The binder covers a largely helical surface of a MarR family transcriptional regulator from Burkholderiaceae. A strip of phenylalanine, methionine, leucine and isoleucine side chains near the target's C terminus is bordered by charged residues, and the site extends onto the N-terminal region. All structures and binding effects described here are computed predictions rather than measurements.

Target sequence: MRATQYTILSLLAAKGPITMAALADLLSMDRATMGHNLRPLERDGLVTIEVGREDRREREVSLSRLGVKTEAQSKPSWLKAQVHFEQEFGKEDALAMRRLMARIAKLELSADHDAG

Starting binder sequence: SRKKRLPEIISGGNYMILIVALRKGRKNPKKARKVTRKILRLLAEKMGLTLEEVVEAFAESDDEDHQEVAEILGEELAKMEAE

Structure prediction before any mutation:
């Protein structure tokens, strides 16, 4: 299972059903790219895509029963991957990398306060 | 061999933090340029690779997620070389 696929399952497990648009925003993907990533998960029976309850033009994504089980079974391996990164990359360098990634994430929140 | 190890070392949740950050930077390239370049340089420095070898490490994988990282970092590397 690719990291993007696991992350989709994990977000659905944590947040419950959400729209395709909201899921795309969370992962910083456009709608077409999100559809590409969802298609294998739907084909394999891990997610369900239905017409939105509030807006019938929207698509709502949720975990199936198999999807819930699959996410739970995959979670220990993905938690180990987080620890493995620190062991291989080094604590200081892993922290530096995370700080850089957080700075990019803050760019959206800051809304360019420095005009620039 | 160190080139081959880079995508394996950045895996799981840490990989998703990286790729989401890179995607956000691509949406705001002017604001993210310096930080995206620092990420590329940090990876190169810690793995003992050139900047180009870092991009190639992700590009040589069959994994679609790795290919996307290669695209984003490769775009930034091209800008650096043009300056």
């Amino acid at each position: 299972m690719r990291a993007t696929q696991y992350t989709i399952l994990s977000l659905l497990a944590a947040k419950g059903p959400i729209t395709m648009a909201a899921l795309a925003d969370l992962l910083s993907m456009d709608r077409a790219t999100m559809g590409h990533n969802l298609r294998p998960l739907e084909r394999d029976g891990l997610v369900t895509i239905e017409v939105g309850r509030e807006d019938r033009r929207e698509r709502e994504v949720s975990l199936s029963r198999l999807g819930v089980k699959t996410e739970a079974q995959s979670k220990p391996s993905w938690l180990k991957a987080q620890v493995h990164f620190e062991q291989e990359f080094g604590k200081e360098d892993a922290l530096a990398m995370r700080r850089l990634m957080a700075r990019i994430a803050k760019l959206e929140l800051s809304a360019d306060h420095d005009a620039g | 061999s160190r080139k081959k190890r880079l995508p394996e070392i950045i895996s799981g949740g840490n990989y998703m933090i990286l790729i989401v950050a890179l995607r956000k930077g691509r949406k705001n390239p002017k604001k993210a340029r310096k930080v995206t370049r620092k990420i590329l340089r940090l990876l190169a420095e810690k793995m003992g690779l050139t900047l180009e070898e870092v991009v190639e490490a992700f590009a040589e994988s069959d994994d679609e997620d790795h290919q996307e990282v290669a695209e984003i970092l490769g775009e930034e590397l091209a800008k650096m070389e043009a300056e």

Each step modifies the running best, initially the starting binder. Residues belong to the binder unless assigned to the target.

## Step 1: E64→N

E64→N leaves predicted binding essentially unchanged and is not kept. In helix 5, E64 forms a salt bridge with target R2 and a hydrogen bond with target H36, whereas asparagine only grazes that arginine. These polar contacts appear to contribute little.

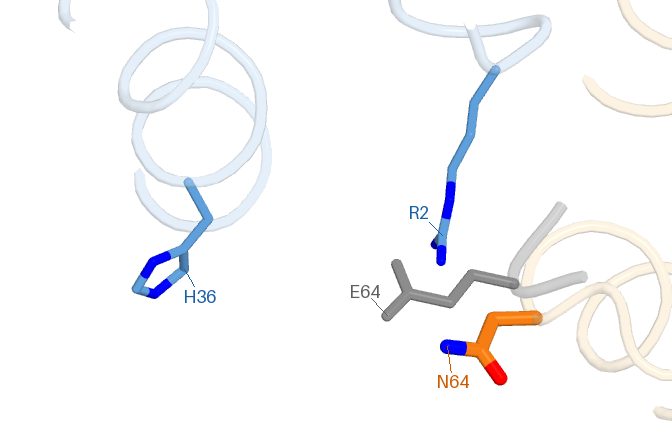
E64→N beside target R2 and H36, with the old side chain gray, the new one orange and target residues blue. The close-ups each come from a single predicted structure, whose polar contacts are dashed; the text follows the consensus of the predictions, so the two can differ.

## Step 2: G13→P/I17→E

With G13→P/I17→E, predicted affinity increases greatly, and the variant becomes the running best. In helix 2, proline rests against target W78 and Q82, where glycine offered almost no contact. E17 preserves isoleucine's contact with target M101 and adds a salt bridge to target R98, which loses its hydrogen bond with N14. Y15 and M16 gain contacts with target A3 and W78, respectively. Added packing and charge pairing may both help, but their shares cannot be separated.

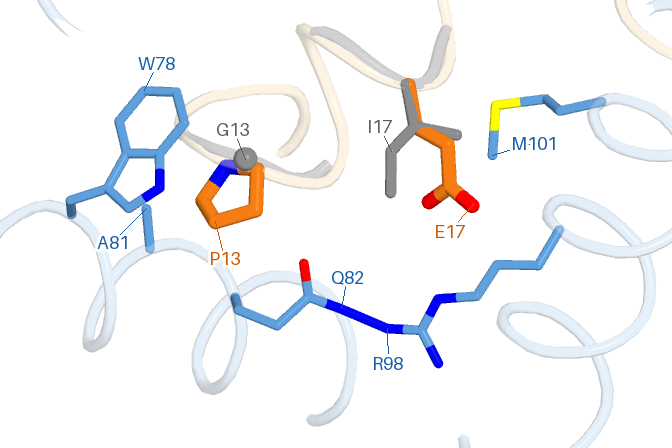
G13→P/I17→E with target W78, Q82, R98 and M101.

## Step 3: A32→W/K46→E

A32→W/K46→E is predicted to be severely damaging and is discarded. In helix 3, A32 lies just within reach of target L107, while K46 pairs with target D93. The variant cannot be placed reliably, so crowding by tryptophan and repulsion of glutamate are only possible explanations.

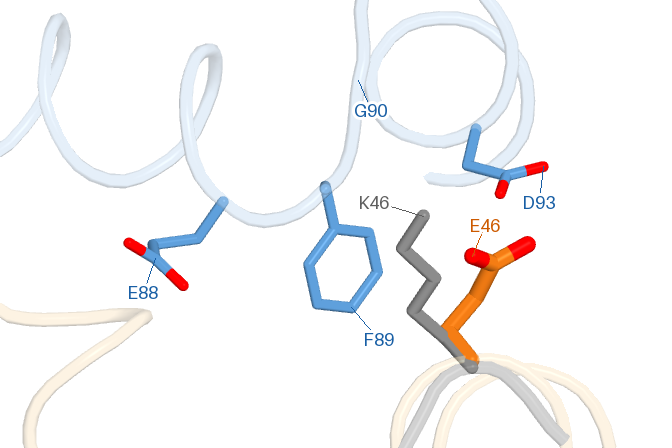
K46→E laid onto the earlier pose, near target F89 and D93.

## Step 4: K38→T/I39→V

Predicted binding is reduced by K38→T/I39→V, and the running best stands. Threonine removes a positive charge near target R103, and both helix 3 positions still meet target L100. However, valine no longer reaches target M97, and L42 loses target A96. The lost packing may outweigh any electrostatic relief.

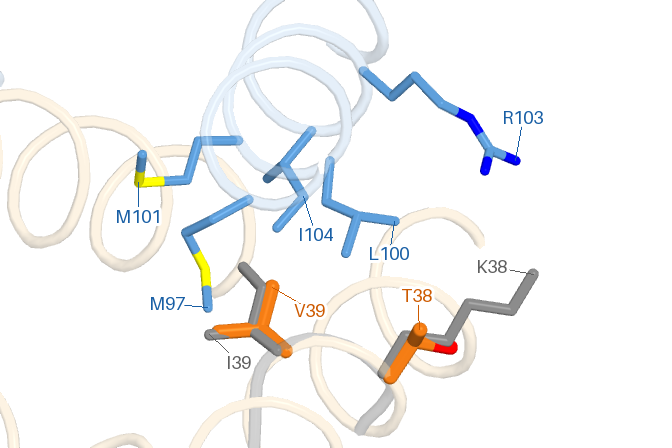
K38→T/I39→V with target M97, L100 and R103.

## Step 5: A21→R

The A21→R variant is expected to be a weaker binder and is dropped. From helix 2, A21 faces target M101 and I104. Arginine also reaches target A105, but I9, M16 and K24 lose contacts with target F85, W78 and A105, respectively. A long, charged side chain here may disturb the surrounding fit.

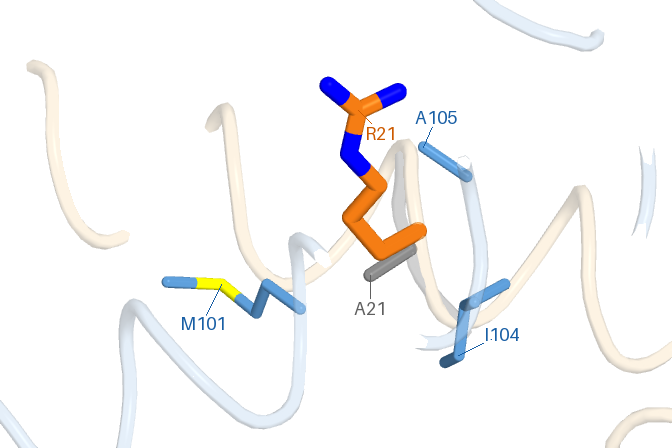
A21→R against target M101, I104 and A105.

## Step 6: A21→V

A21→V is inferior by the score, so alanine stays. Valine touches the same target residues, M101 and I104, and D63 gains contact with target R2. The contacts do not explain the decline, although a branched side chain may fit poorly in limited space.

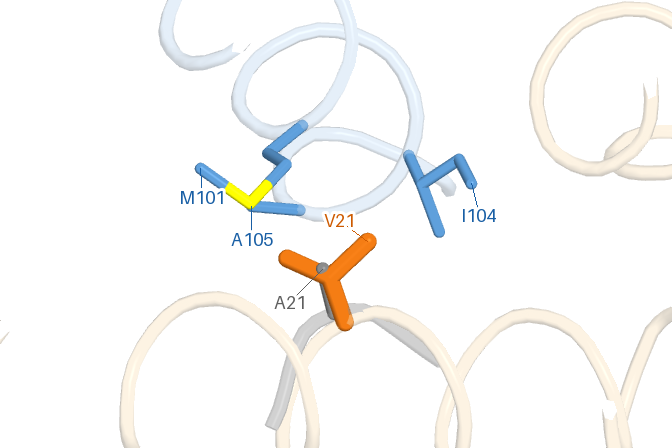
A21→V against target M101, I104 and A105.

## Step 7: N14→P

N14→P improves predicted binding and is carried forward. Asparagine's hydrogen bond to the backbone of target A81 disappears, while proline keeps target F85 and adds target Q82. L18 gains target M97 as I39 loses it, and A21 loses target I104. Proline often suits the first turn of a helix and may steady the start of helix 2.

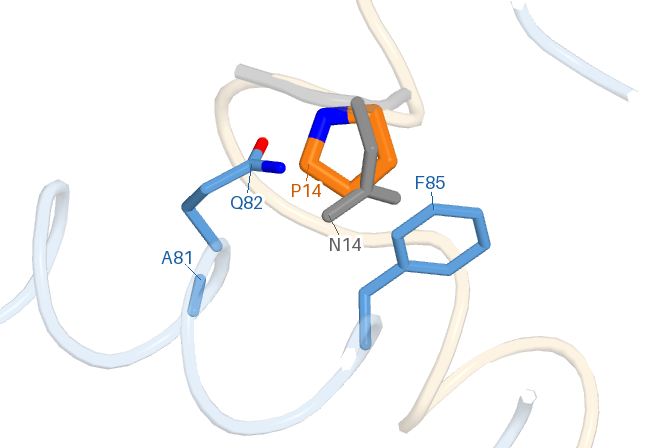
N14→P with target A81, Q82 and F85.

## Step 8: V35→Y

V35→Y is predicted to be advantageous and joins the running best. In helix 3, valine contacts target L100, R103 and I104, of which tyrosine retains the last two. K38 also ceases to lie near target R103. Reduced repulsion might help, but the contacts show no clear benefit from the ring itself.

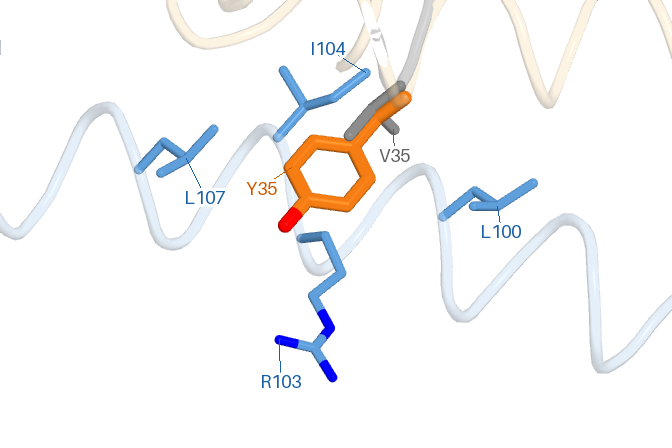
V35→Y with target L100, R103 and I104.

## Step 9: L18→P/L43→I

Predicted affinity decreases sharply with L18→P/L43→I, and both leucines stay. Position 18 loses target M97, and position 43 loses target F89. P13 and M16 also part from target W78, and P14 from target F85. Proline this far into helix 2 probably distorts it, though the isoleucine may share responsibility.

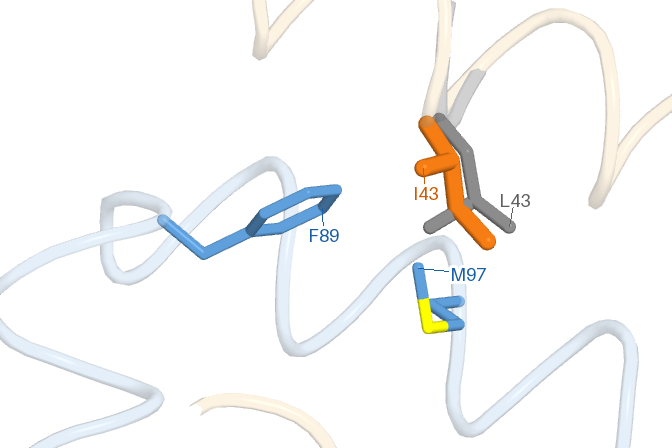
L43→I with target F89 and M97.

## Step 10: D65→S

D65→S is predicted to be tolerated, with no clear gain, and is not adopted. Aspartate forms a salt bridge with target R2 and a hydrogen bond to the backbone of target A3, while serine makes no lasting contact. Either these interactions matter little or a new hydrogen bond between Y35 and target R103 compensates.

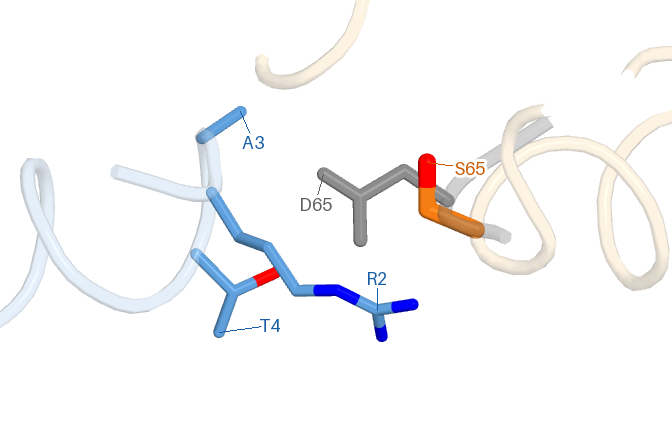
D65→S beside target R2, A3 and T4.

## Step 11: Y15→T/K46→E

Y15→T/K46→E reduces predicted binding and is set aside. Threonine, like tyrosine, touches target A3. Glutamate gives up lysine's hydrogen bond to the backbone of target F89 and replaces the salt bridge to target D93 with adjacent negative charges. Charge reversal is a plausible cause, consistent with step 3, but neither step isolates it.

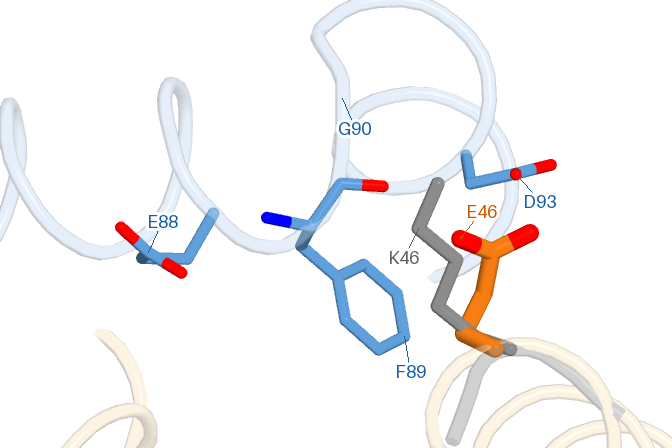
K46→E near target F89 and D93.

## Step 12: Y15→L/I19→L

The Y15→L/I19→L variant is superior by the score and becomes the running best. L15 maintains contact with target A3, and L19 brushes target T4, where isoleucine had no stable contact. D65 gains hydrogen bonds to target T4, while E17 loses packing against target R98 but keeps the salt bridge. Leucine's preference for helices may contribute at either position.

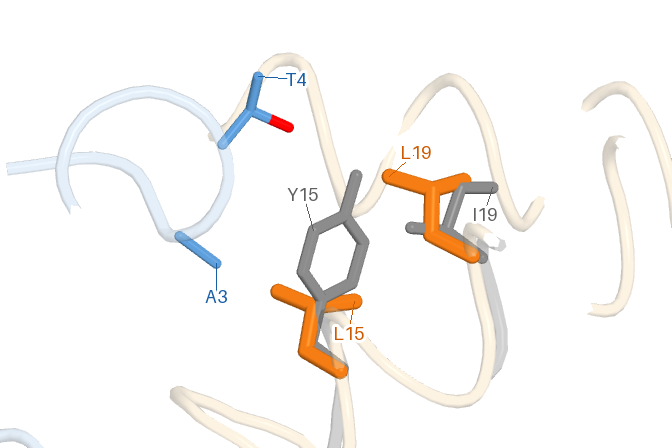
Y15→L/I19→L with target A3 and T4.

## Step 13: I9→N

With I9→N, predicted affinity decreases, so isoleucine is retained. From helix 1, I9 lies against target F85 and E88, which asparagine scarcely reaches. The salt bridge from R5 to target E88 also disappears, as do contacts of P13 with target A81 and L18 with target M97. A nonpolar side chain seems to secure this edge.

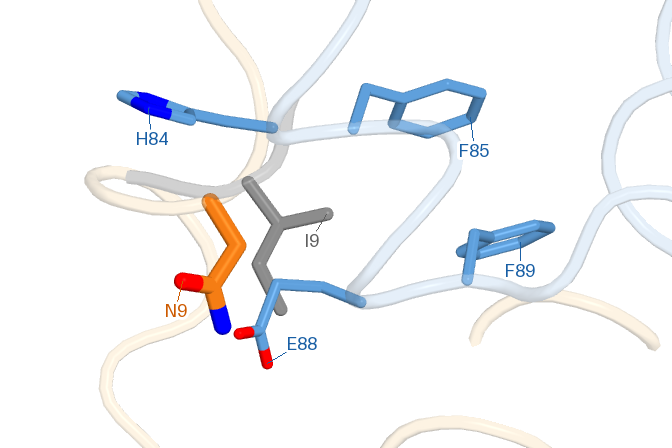
I9→N with target F85 and E88.

## Step 14: A21→L/E64→Q

A21→L/E64→Q is expected to give a weaker binder and is not kept. Leucine extends beyond target M101 to target I104 and A105, and K24 loses its contact with the latter. Glutamine forfeits the salt bridge to target R2. Since that loss is tolerated in step 1, bulk at position 21 is the likelier cause.

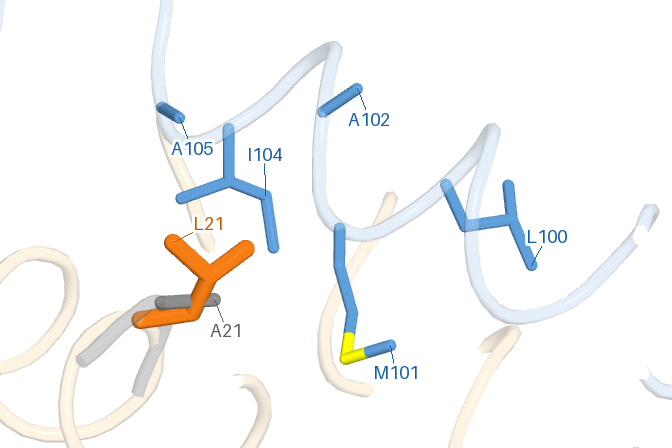
A21→L against target M101, I104 and A105.

## Step 15: L15→A

Predicted binding is greatly reduced by L15→A, and leucine remains. Alanine fails to hold the contact with target A3. In addition, P13 loses target A81 and Q82, and M16 loses target W78. This spread suggests that a larger side chain at position 15 helps seat the beginning of helix 2.

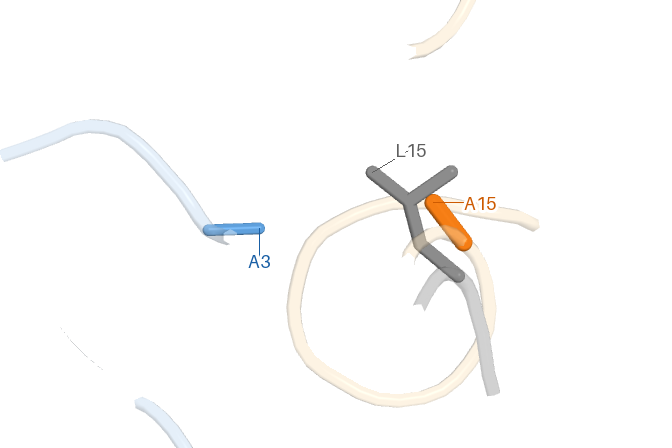
L15→A beside target A3.

## Step 16: R23→M

R23→M is predicted to be highly damaging and is rejected. From helix 2, arginine donates a hydrogen bond to the backbone of target L27 and leans on target S28. Methionine cannot supply that bond and instead lies marginally against target I104, while M16 and V20 lose target W78 and L27, respectively. The binder appears to shift without this polar anchor.

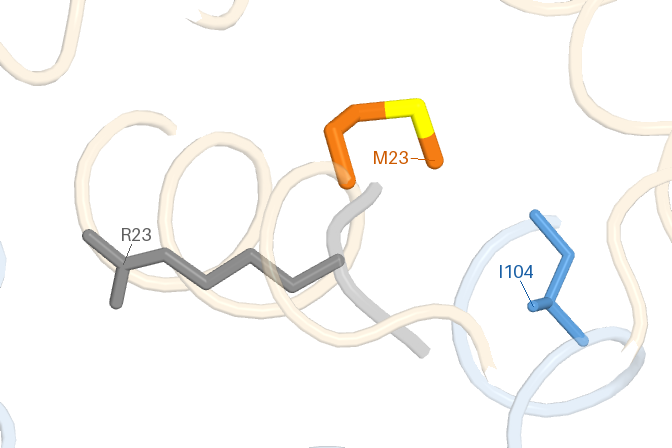
R23→M near target I104, with the old binder laid onto the new pose.

## Step 17: I39→W/D63→W

I39→W/D63→W is inferior by the score, leaving the running best in place. W39 adds target M97 to the existing contacts with target L100 and M101. In a loop, W63 meets target M1 and R2, where aspartate made only glancing contact. Yet E17, L18 and L42 lose target M101, M97 and A96, respectively, suggesting that the added bulk displaces established packing.

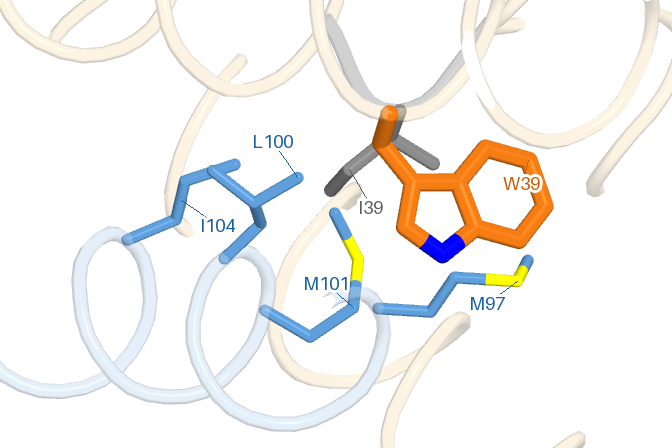
I39→W with target M97, L100 and M101.

## Step 18: I10→F/I39→L

The I10→F/I39→L variant is expected to be a much weaker binder and is discarded. Loop position 10 still touches target F85, while position 39 exchanges target M101 for target M97. L18 loses that same M97, and P13 loses target A81 and Q82. Both substitutions preserve hydrophobicity, so shape probably matters at one or both sites.

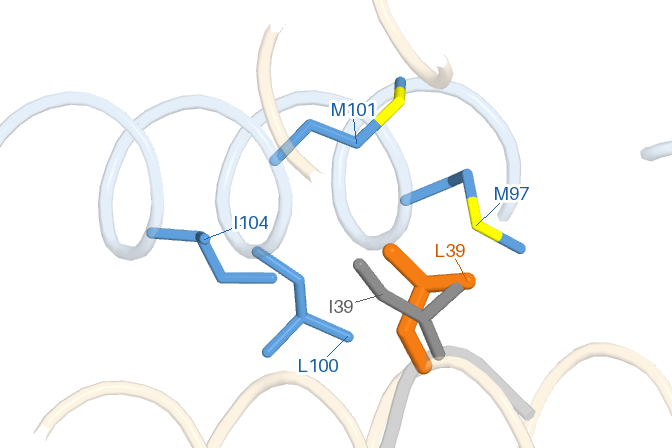
I39→L with target M97, L100 and M101.

## Step 19: Y35→T

Predicted binding is about the same after Y35→T, and tyrosine is kept. Threonine maintains contact with target R103 and I104 and adds target L100, while K38 again approaches target R103. Thus neither an aromatic ring nor relief of that repulsion readily explains the gain in step 8.

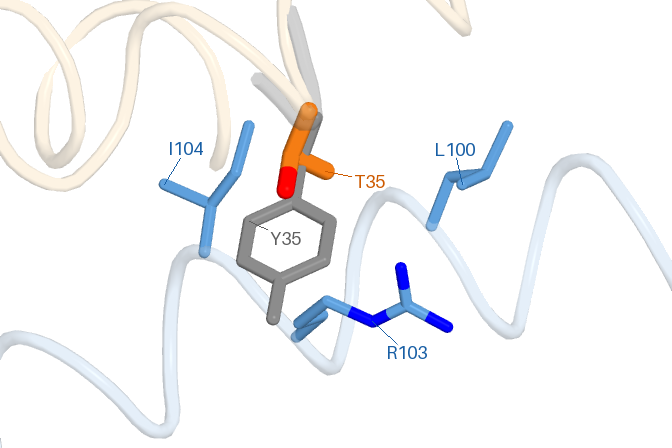
Y35→T with target L100, R103 and I104.

## Final design and target preferences

The best design overall comes from step 12 and carries G13→P/N14→P/Y15→L/I17→E/I19→L/V35→Y. It is far superior to the start by the score, and its interface is modelled with confidence.

Final binder sequence: SRKKRLPEIISGPPLMELLVALRKGRKNPKKARKYTRKILRLLAEKMGLTLEEVVEAFAESDDEDHQEVAEILGEELAKMEAE

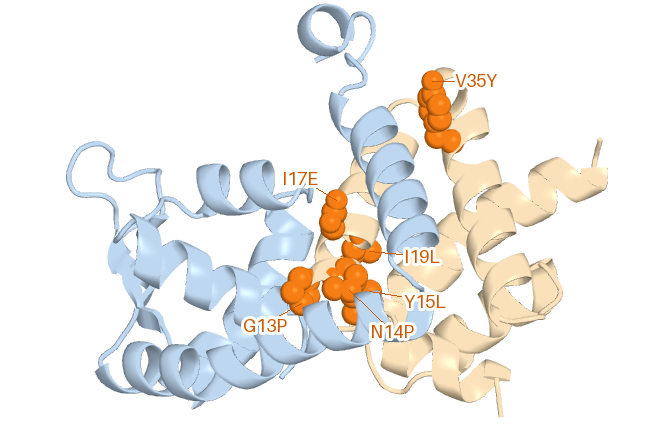
The final complex, with the target pale blue, the binder pale orange and side chains that differ from the start as orange spheres.

The predictions favor a closely fitted nonpolar face, with I9, I10, L18, I39, L42 and L43 covering target F85, F89, M97, L100 and M101. At the start of helix 2, they favor prolines at positions 13 and 14 against target W78, Q82 and F85, followed by leucine at 15 against target A3. Position 21 does best as alanine.

Around this core, the favored polar contacts join R23 to the backbone of target L27, E17 to target R98 and K46 to target D93, although evidence for the last two comes from paired substitutions. Position 35 accepts tyrosine or threonine, and E64 and D65 each tolerate a neutral polar replacement. The predictions argue against enlarging A21, shortening L15 to alanine, making I9 polar or replacing R23 with methionine. With less certainty, they also disfavor proline at 18, negative charge at 46 and reshaping I39.